A proline set within a helix is the landmark of this site on the target, a DUF2249 domain-containing protein from a Dehalococcoidia bacterium. Nonpolar and polar side chains surround it, with a cluster of arginines nearby. The binder is a 94-residue minibinder that meets the site with two helices. Every structure and binding outcome here comes from computation, not measurement.

Target: MTDAREVDLRGIDLSQLVAHAQLVIDAATAGEHLLVLADHQVVLTYLVPTAATNGLRCRFGPPDGGVWRVELSPRQKPASAEPDAGKE

Starting binder: QEEEREEDIEDIILQIELMIVFGQKFLRKVKKNPDDEELIEDLKRYMKFVEGYLKRVVEKLEKISKETGDERYARLVRRAKKLMREIEEFLRSQ

The predicted pose of the binder on its target:
């Protein structure tokens, strides 16, 4: 879908980048589709595992021109909707 | 090339600490959902990303650890390498 809202995290100090990335996670969890632009790999360090643990789809490729493009969206989970159901 | 040299070390430390903390959470989530192929592929991508970063910075951190006598840098590297081994072992069992 090309309707992703672009969120530009380039130029943000590394010490603050995680807090900004958390706002992105919150928006995607609320149902938004987002394209995140970043110039530091720390965004991936945070977004990839955090999206996975929050049930979000996260897709990214190698950087292009020094820019990481990370797509976040709500995860469509059609089959096993109960991840802890009867399986231990 | 010039004045940003000192912040590189602090940024490296922060990056590795985050890689460990969030990587451990990620691995735990994937282990609880071993049939989720999307999560496994995401973990593989994450592992390659972390491995590439560590290859660029480990030599620098070990050198600084020797120069300063501060064992925290070397310990951080060991913790990151342990996480990578744990991820590799899990993925190999899949």
């Amino acid at each position: 879908m090309t309707d992703a809202r672009e969120v530009d995290l380039r130029g943000i100090d590394l010490s603050q980048l995680v807090a900004h990335a958390q706002l992105v996670i919150d928006a995607a969890t609320a149902g938004e589709h987002l394209l995140v632009l970043a110039d530091h790999q720390v965004v991936l360090t945070y977004l990839v595992p955090t999206a996975a643990t929050n049930g979000l789809r996260c897709r990214f490729g190698p950087p292009d021109g020094g820019v990481w493009r990370v797509e976040l969206s709500p995860r469509q989970k059609p089959a096993s909707a109960e991840p802890d159901a009867g399986k231990e | 090339q010039e004045e940003e040299r000192e912040e590189d070390i602090e940024d490296i430390i922060l990056q590795i600490e985050l890689m460990i903390v969030f990587g451990q959470k990620f691995l735990r989530k994937v282990k609880k959902n071993p049939d989720d192929e999307e999560l496994i592929e995401d973990l593989k991508r994450y592992m390659k990303f972390v491995e590439g970063y560590l290859k660029r910075v480990v030599e620098k951190l070990e050198k600084i650890s020797k120069e300063t006598g501060d064992e925290r840098y070397a310990r951080l590297v060991r913790r990151a390498k342990k996480l990578m081994r744990e991820i590799e072992e899990f993925l190999r069992s899949q």

All edits are to the binder, and each step is compared with the working design, the best so far.

## Step 1: position 53

p.Tyr53Ile is predicted to improve binding. Both side chains rest against target Gln41 from helix 2, so a smaller aliphatic group appears sufficient. Binder Gln15 loses its hydrogen bond to target Thr45, and the contacts don't explain the gain. Ile53 is kept.

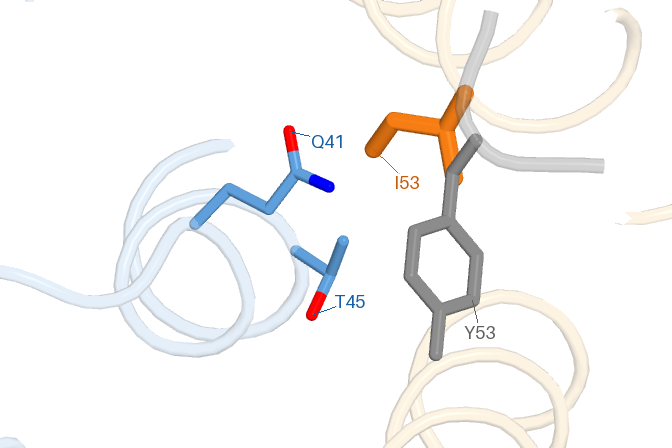
p.Tyr53Ile near target Gln41 and Thr45, with the old side chain gray, the new one orange and target residues blue. Each close-up shows one of several predicted models, with close polar atoms joined by dashes; a bond that most other predictions lack is treated as absent in the text.

## Step 2: position 25

With p.Lys25Tyr, the predicted effect is strongly negative. The helix 1 lysine only grazes target Thr53, yet the variant has no reliable pose. So slight a contact can't account for that, and Lys25 stays.

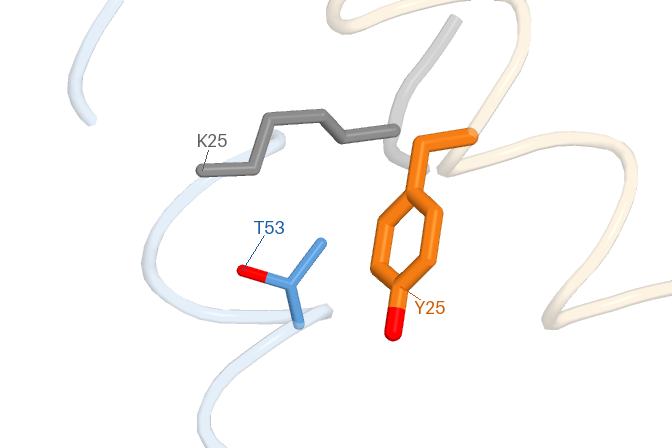
p.Lys25Tyr beside target Thr53.

## Step 3: position 49

p.Phe49Ile leaves predicted binding about level. From helix 2, the phenyl ring lies against target Gln41, Leu44, Thr45, Phe60 and Trp68. Isoleucine reaches only Leu44 and Phe60, suggesting that this nonpolar pair is the essential part. The working design retains Phe49.

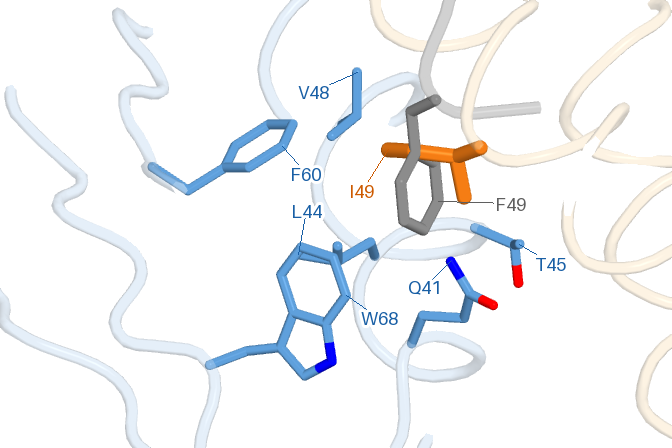
p.Phe49Ile among target Gln41, Leu44, Thr45, Phe60 and Trp68.

## Step 4: positions 42 and 49

p.Asp42Gln/p.Phe49Thr is predicted to bind more weakly. On helix 2, Gln42 merely brushes target Ala52, Leu56, Arg57 and Cys58, where aspartate brushed Cys58. Thr49 hardly reaches target Leu44 and Phe60. Lost nonpolar packing is a plausible cause, though the edits aren't separated. Neither is kept.

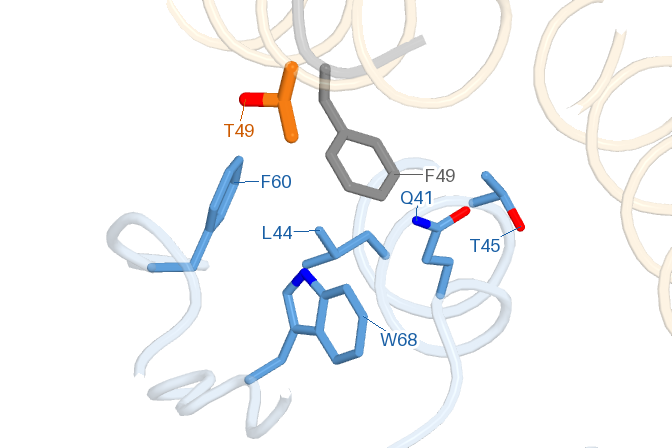
p.Phe49Thr with target Leu44, Phe60 and Trp68.

## Step 5: position 22

p.Phe22Lys is computed to be favorable. This helix 1 lysine preserves the ring's packing against target Tyr46 and Pro49 and adds a hydrogen bond to target Thr50. A long carbon chain with a polar tip may suit this mixed surface. Lys22 joins the working design.

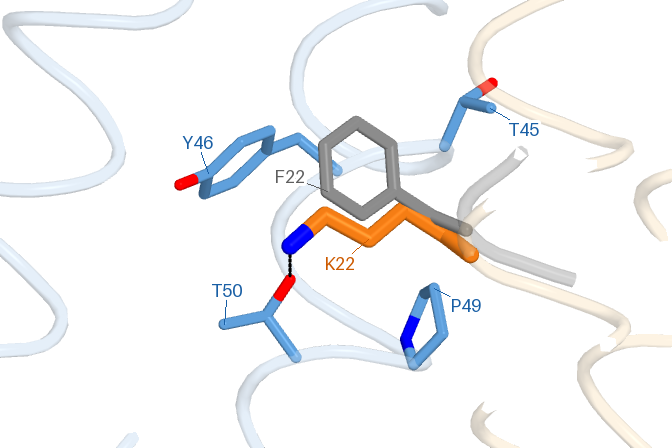
p.Phe22Lys by target Tyr46, Pro49 and Thr50.

## Step 6: positions 18 and 53

p.Leu18Ser/p.Ile53Glu is expected to be a much weaker binder. Leu18, on helix 1, lightly touches target Val18, Val42, Thr45 and Tyr46, while serine makes no lasting contact. Glu53 barely reaches target Gln41. Hydrogen bonds from binder Lys22 to target Thr50 and binder Arg56 to target Gln41 also go. Either polar replacement could be responsible, and both are dropped.

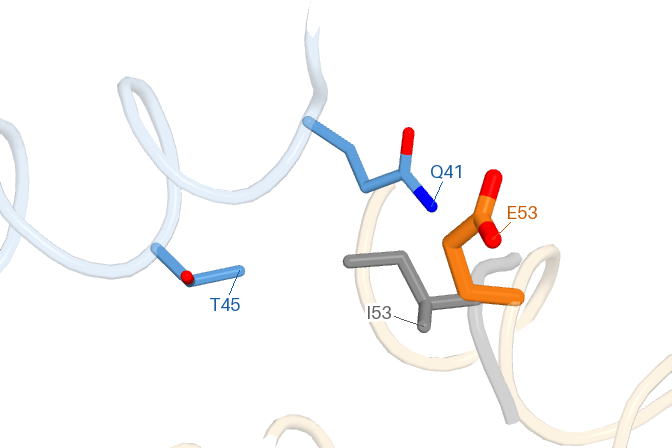
p.Ile53Glu near target Gln41 and Thr45.

## Step 7: positions 33 and 46

p.Asn33Phe/p.Tyr46Phe is predicted to bind more tightly. In the binder's loop, Phe33 settles against target Ala79 and Ser80, where asparagine had no stable contact. On helix 2, Phe46 keeps tyrosine's packing on target Val48 and Pro49, nonpolar partners with no use for a hydroxyl. Binder Lys29 gains hydrogen bonds to the backbone of target Ser80 and Glu82, and binder Asp36 bonds to Ser80. Credit can't be divided, and both edits carry forward.

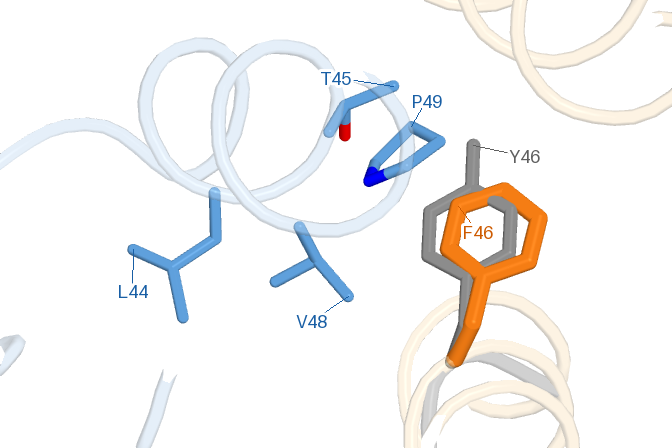
p.Tyr46Phe against target Val48 and Pro49.

## Step 8: positions 18 and 45

p.Leu18His/p.Arg45Glu is predicted to impair binding. Histidine, like leucine, contacts target Tyr46. On helix 2, Glu45 rests on target Phe60, ending arginine's like-charge pairing with target Arg59. Some packing is gained elsewhere, but binder Asp36 loses its salt bridge to target Arg75, and the Leu14 residues of the two chains part. The cause is unresolved, and the pair is discarded.

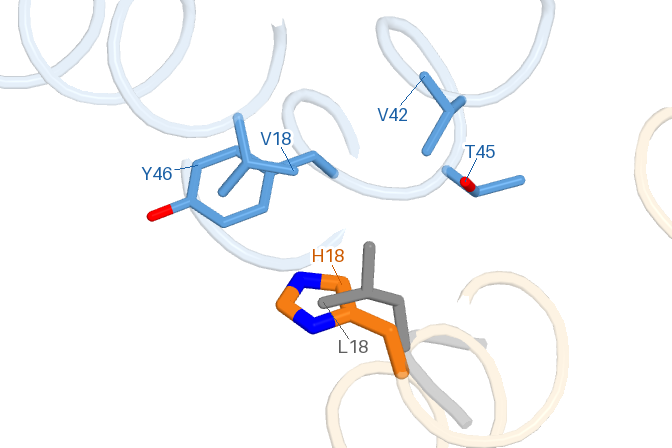
p.Leu18His near target Val18, Val42, Thr45 and Tyr46.

## Step 9: positions 22 and 42

p.Lys22Gln/p.Asp42Lys is computed to be very unfavorable. No dependable pose emerges. Lys22 had engaged target Tyr46, Pro49 and Thr50, and Asp42 had a salt bridge with target Arg59. Reversing that charge could cause repulsion, but the glutamine may matter too. Neither edit survives.

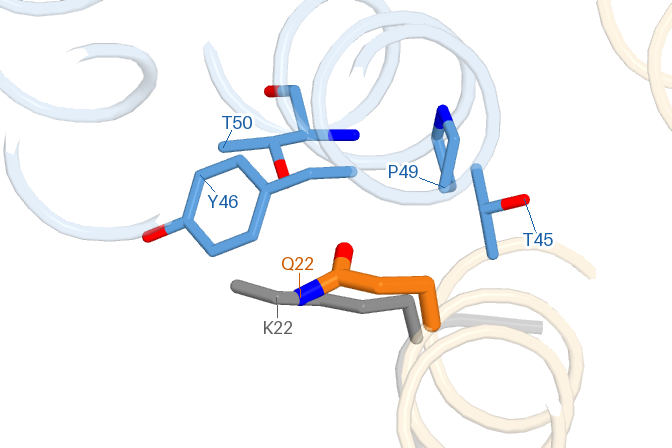
p.Lys22Gln laid onto the earlier pose, near target Tyr46, Pro49 and Thr50.

## Step 10: positions 18 and 38

For p.Leu18Ala/p.Glu38Asp, the predicted effect is large and negative. Alanine loses leucine's contact with target Tyr46. Glu38, on helix 2, pairs with target Arg57, Arg59 and Arg75, whereas the shorter aspartate reaches only Arg75. Binder Asp42 gains a bridge to Arg75, but binder Lys22 loses its bond to target Thr50. Either shortening could be costly, and both are set aside.

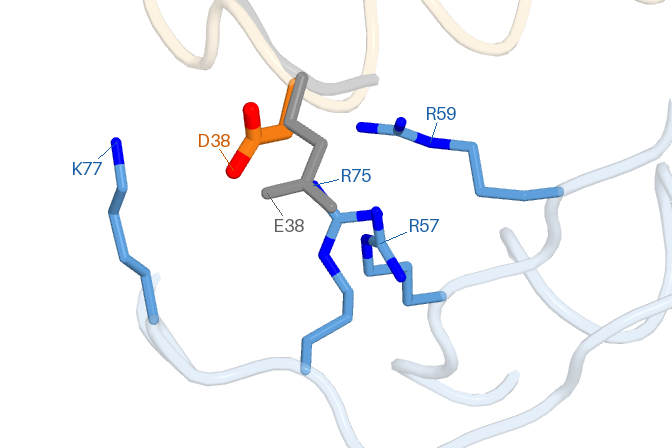
p.Glu38Asp facing target Arg57, Arg59 and Arg75.

## Step 11: positions 18 and 19

p.Leu18Thr/p.Met19Phe is expected to be a stronger binder. Threonine nestles against target Val42, Thr45 and Tyr46, where leucine packed only on Tyr46. Next along helix 1, Phe19 skims target Thr45 just as methionine did. Binder Asp11 and Gln15 now engage target His40, and binder Phe46 reaches target Thr45. The compact branched threonine may allow a closer fit, though it isn't tested alone. Both edits are adopted.

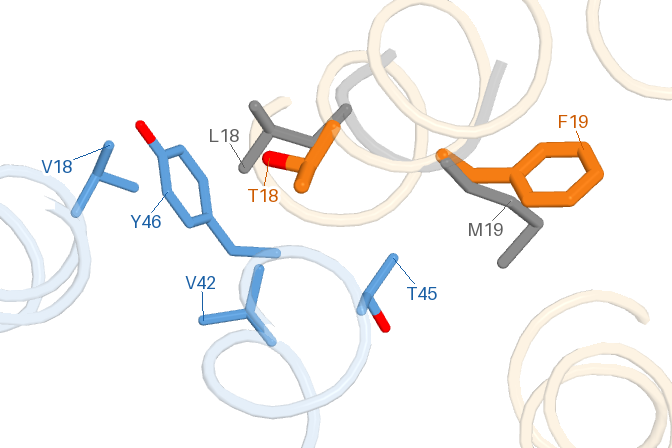
p.Leu18Thr/p.Met19Phe by target Val42, Thr45 and Tyr46.

## Step 12: position 22

p.Lys22Tyr is predicted to bind far more weakly. Tyrosine keeps lysine's contact with target Tyr46 but loses target Pro49, and packing on target Leu14, His40 and Arg75 disappears elsewhere. As with the original phenylalanine, a rigid ring seems to fit less well than lysine, which stays.

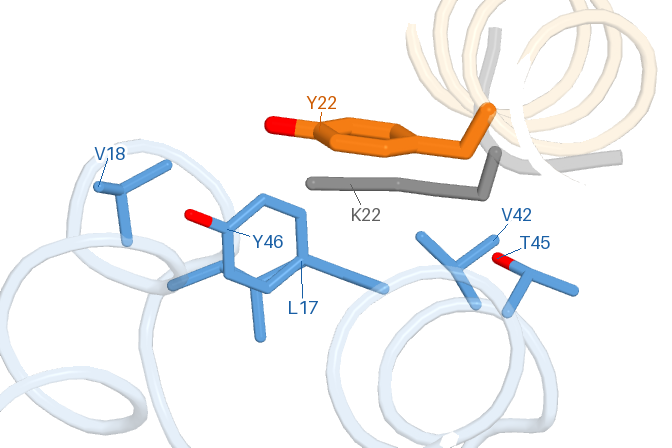
p.Lys22Tyr near target Thr45 and Tyr46, with the old binder laid onto the new pose.

## Step 13: position 10

p.Glu10Ile is predicted to impair binding severely. The helix 1 glutamate scarcely contacts target Leu14, and isoleucine yields no trustworthy pose. The contacts offer no explanation, and Glu10 remains.

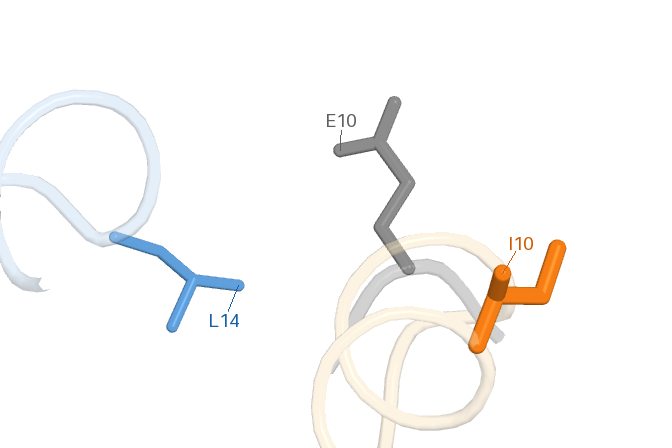
p.Glu10Ile laid onto the earlier pose, beside target Leu14.

## Step 14: position 26

p.Phe26Leu is computed to be highly unfavorable. The helix 1 ring covers target Pro49 and Ala52, while leucine finds no steady partner. The binder shifts, losing packing on target His40 and Val42 and a salt bridge to target Arg57. The broad ring probably anchors the pose on those small residues, and it is retained.

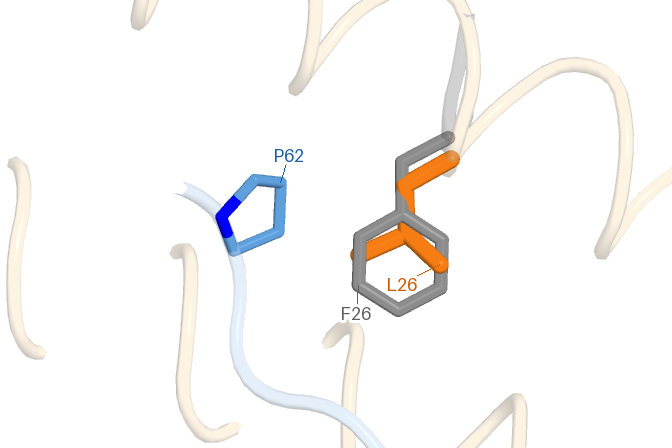
p.Phe26Leu with target Pro62, the old binder laid onto the new pose.

## Step 15: positions 22 and 49

The predicted effect of p.Lys22Glu/p.Phe49Tyr is negative. Glutamate keeps lysine's packing on target Tyr46 and Pro49 and forms a hydrogen bond to target Thr50. Tyr49 still contacts target Leu44, Phe60 and Trp68, trading packing on target Gln41 for a bond to its backbone. These contacts don't explain the decline, and neither edit is taken.

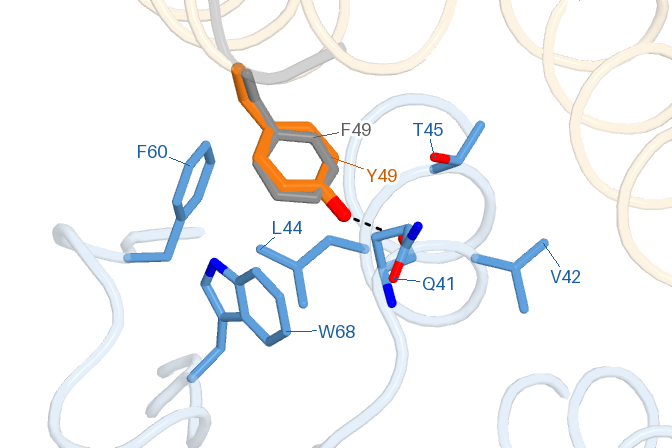
p.Phe49Tyr among target Gln41, Leu44, Phe60 and Trp68.

## Step 16: positions 39 and 49

p.Leu39Trp/p.Phe49Met is expected to be a far weaker binder. Leu39, on helix 2, just touches target Ala52 and Arg75, while tryptophan lands on target Cys58 and Phe60. Met49 keeps target Gln41, Leu44 and Trp68 but loses Phe60. The pose moves, and helix 1 gives up contacts with target Leu14 and His40. Tryptophan's bulk may drive this, though it isn't isolated. Both edits are dropped.

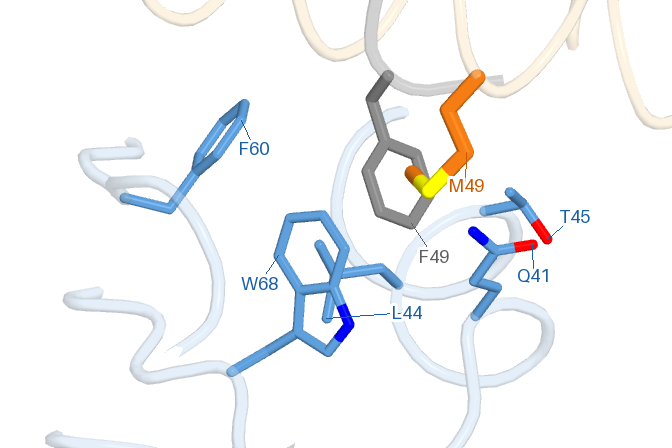
p.Phe49Met near target Gln41, Leu44, Phe60 and Trp68.

## Step 17: position 38

p.Glu38Asp makes little predicted difference. Aspartate again keeps the bridge to target Arg75 and gives up Arg57 and Arg59, so those appear dispensable. That points toward p.Leu18Ala in step 10, although the working design has since changed. Glu38 stays.

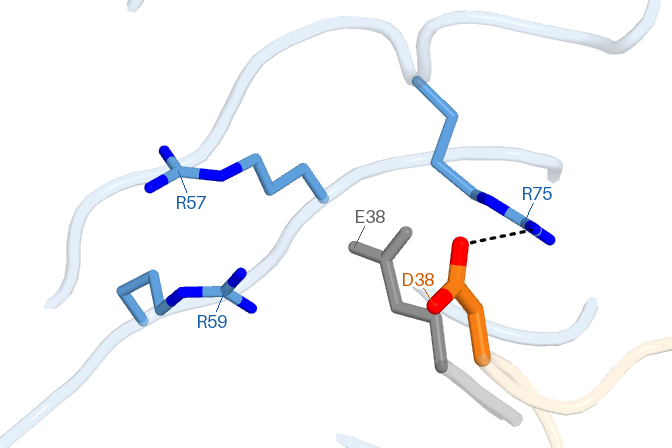
p.Glu38Asp with target Arg57, Arg59 and Arg75.

## Step 18: position 45

p.Arg45Leu is computed to be roughly neutral. Leucine swaps the like-charge contact with target Arg59 for packing on target Phe60, and binder Lys29 regains a backbone hydrogen bond to target Thr53. The apparent repulsion seems to cost little, and Arg45 remains.

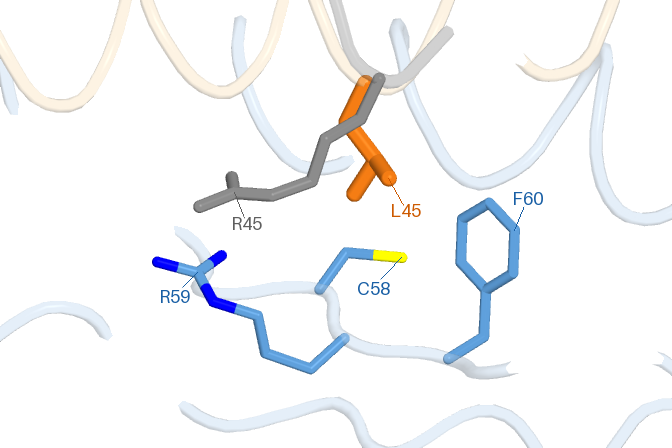
p.Arg45Leu beside target Arg59 and Phe60.

## What the predictions favor

The best design comes from step 11 and carries p.Leu18Thr/p.Met19Phe/p.Phe22Lys/p.Asn33Phe/p.Tyr46Phe/p.Tyr53Ile. It has a confidently modelled interface and is predicted to bind far more tightly than the start.

Final binder: QEEEREEDIEDIILQIETFIVKGQKFLRKVKKFPDDEELIEDLKRFMKFVEGILKRVVEKLEKISKETGDERYARLVRRAKKLMREIEEFLRSQ

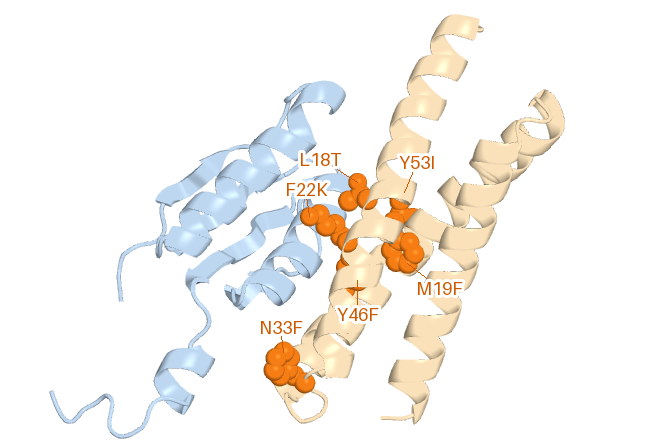
The final complex, with the target pale blue, the binder pale orange and changed side chains as orange spheres.

The predictions favor surrounding target Pro49 with binder Phe26, Phe46 and Lys22. Lysine beats both rings tried at position 22, although its Thr50 bond is absent from the final model. Binder position 49 suits phenylalanine or isoleucine against target Leu44 and Phe60, and position 53 suits isoleucine against target Gln41.

Binder Thr18, introduced alongside Phe19, fits target Val42, Thr45 and Tyr46, while binder Asp11, Leu14 and Gln15 cover target Leu14, His40 and Val42. Acidic binder residues 36, 38 and 42 meet the target's arginines, with either acid tolerated at 38. Position 45 accepts arginine or leucine.

The single edits to avoid in the binder are leucine at 26, tyrosine at 22 or 25, and isoleucine at 10. Alanine or serine at 18, lysine at 42, tryptophan at 39 and polar residues at 49 or 53 are also suspect, but that evidence comes from paired edits.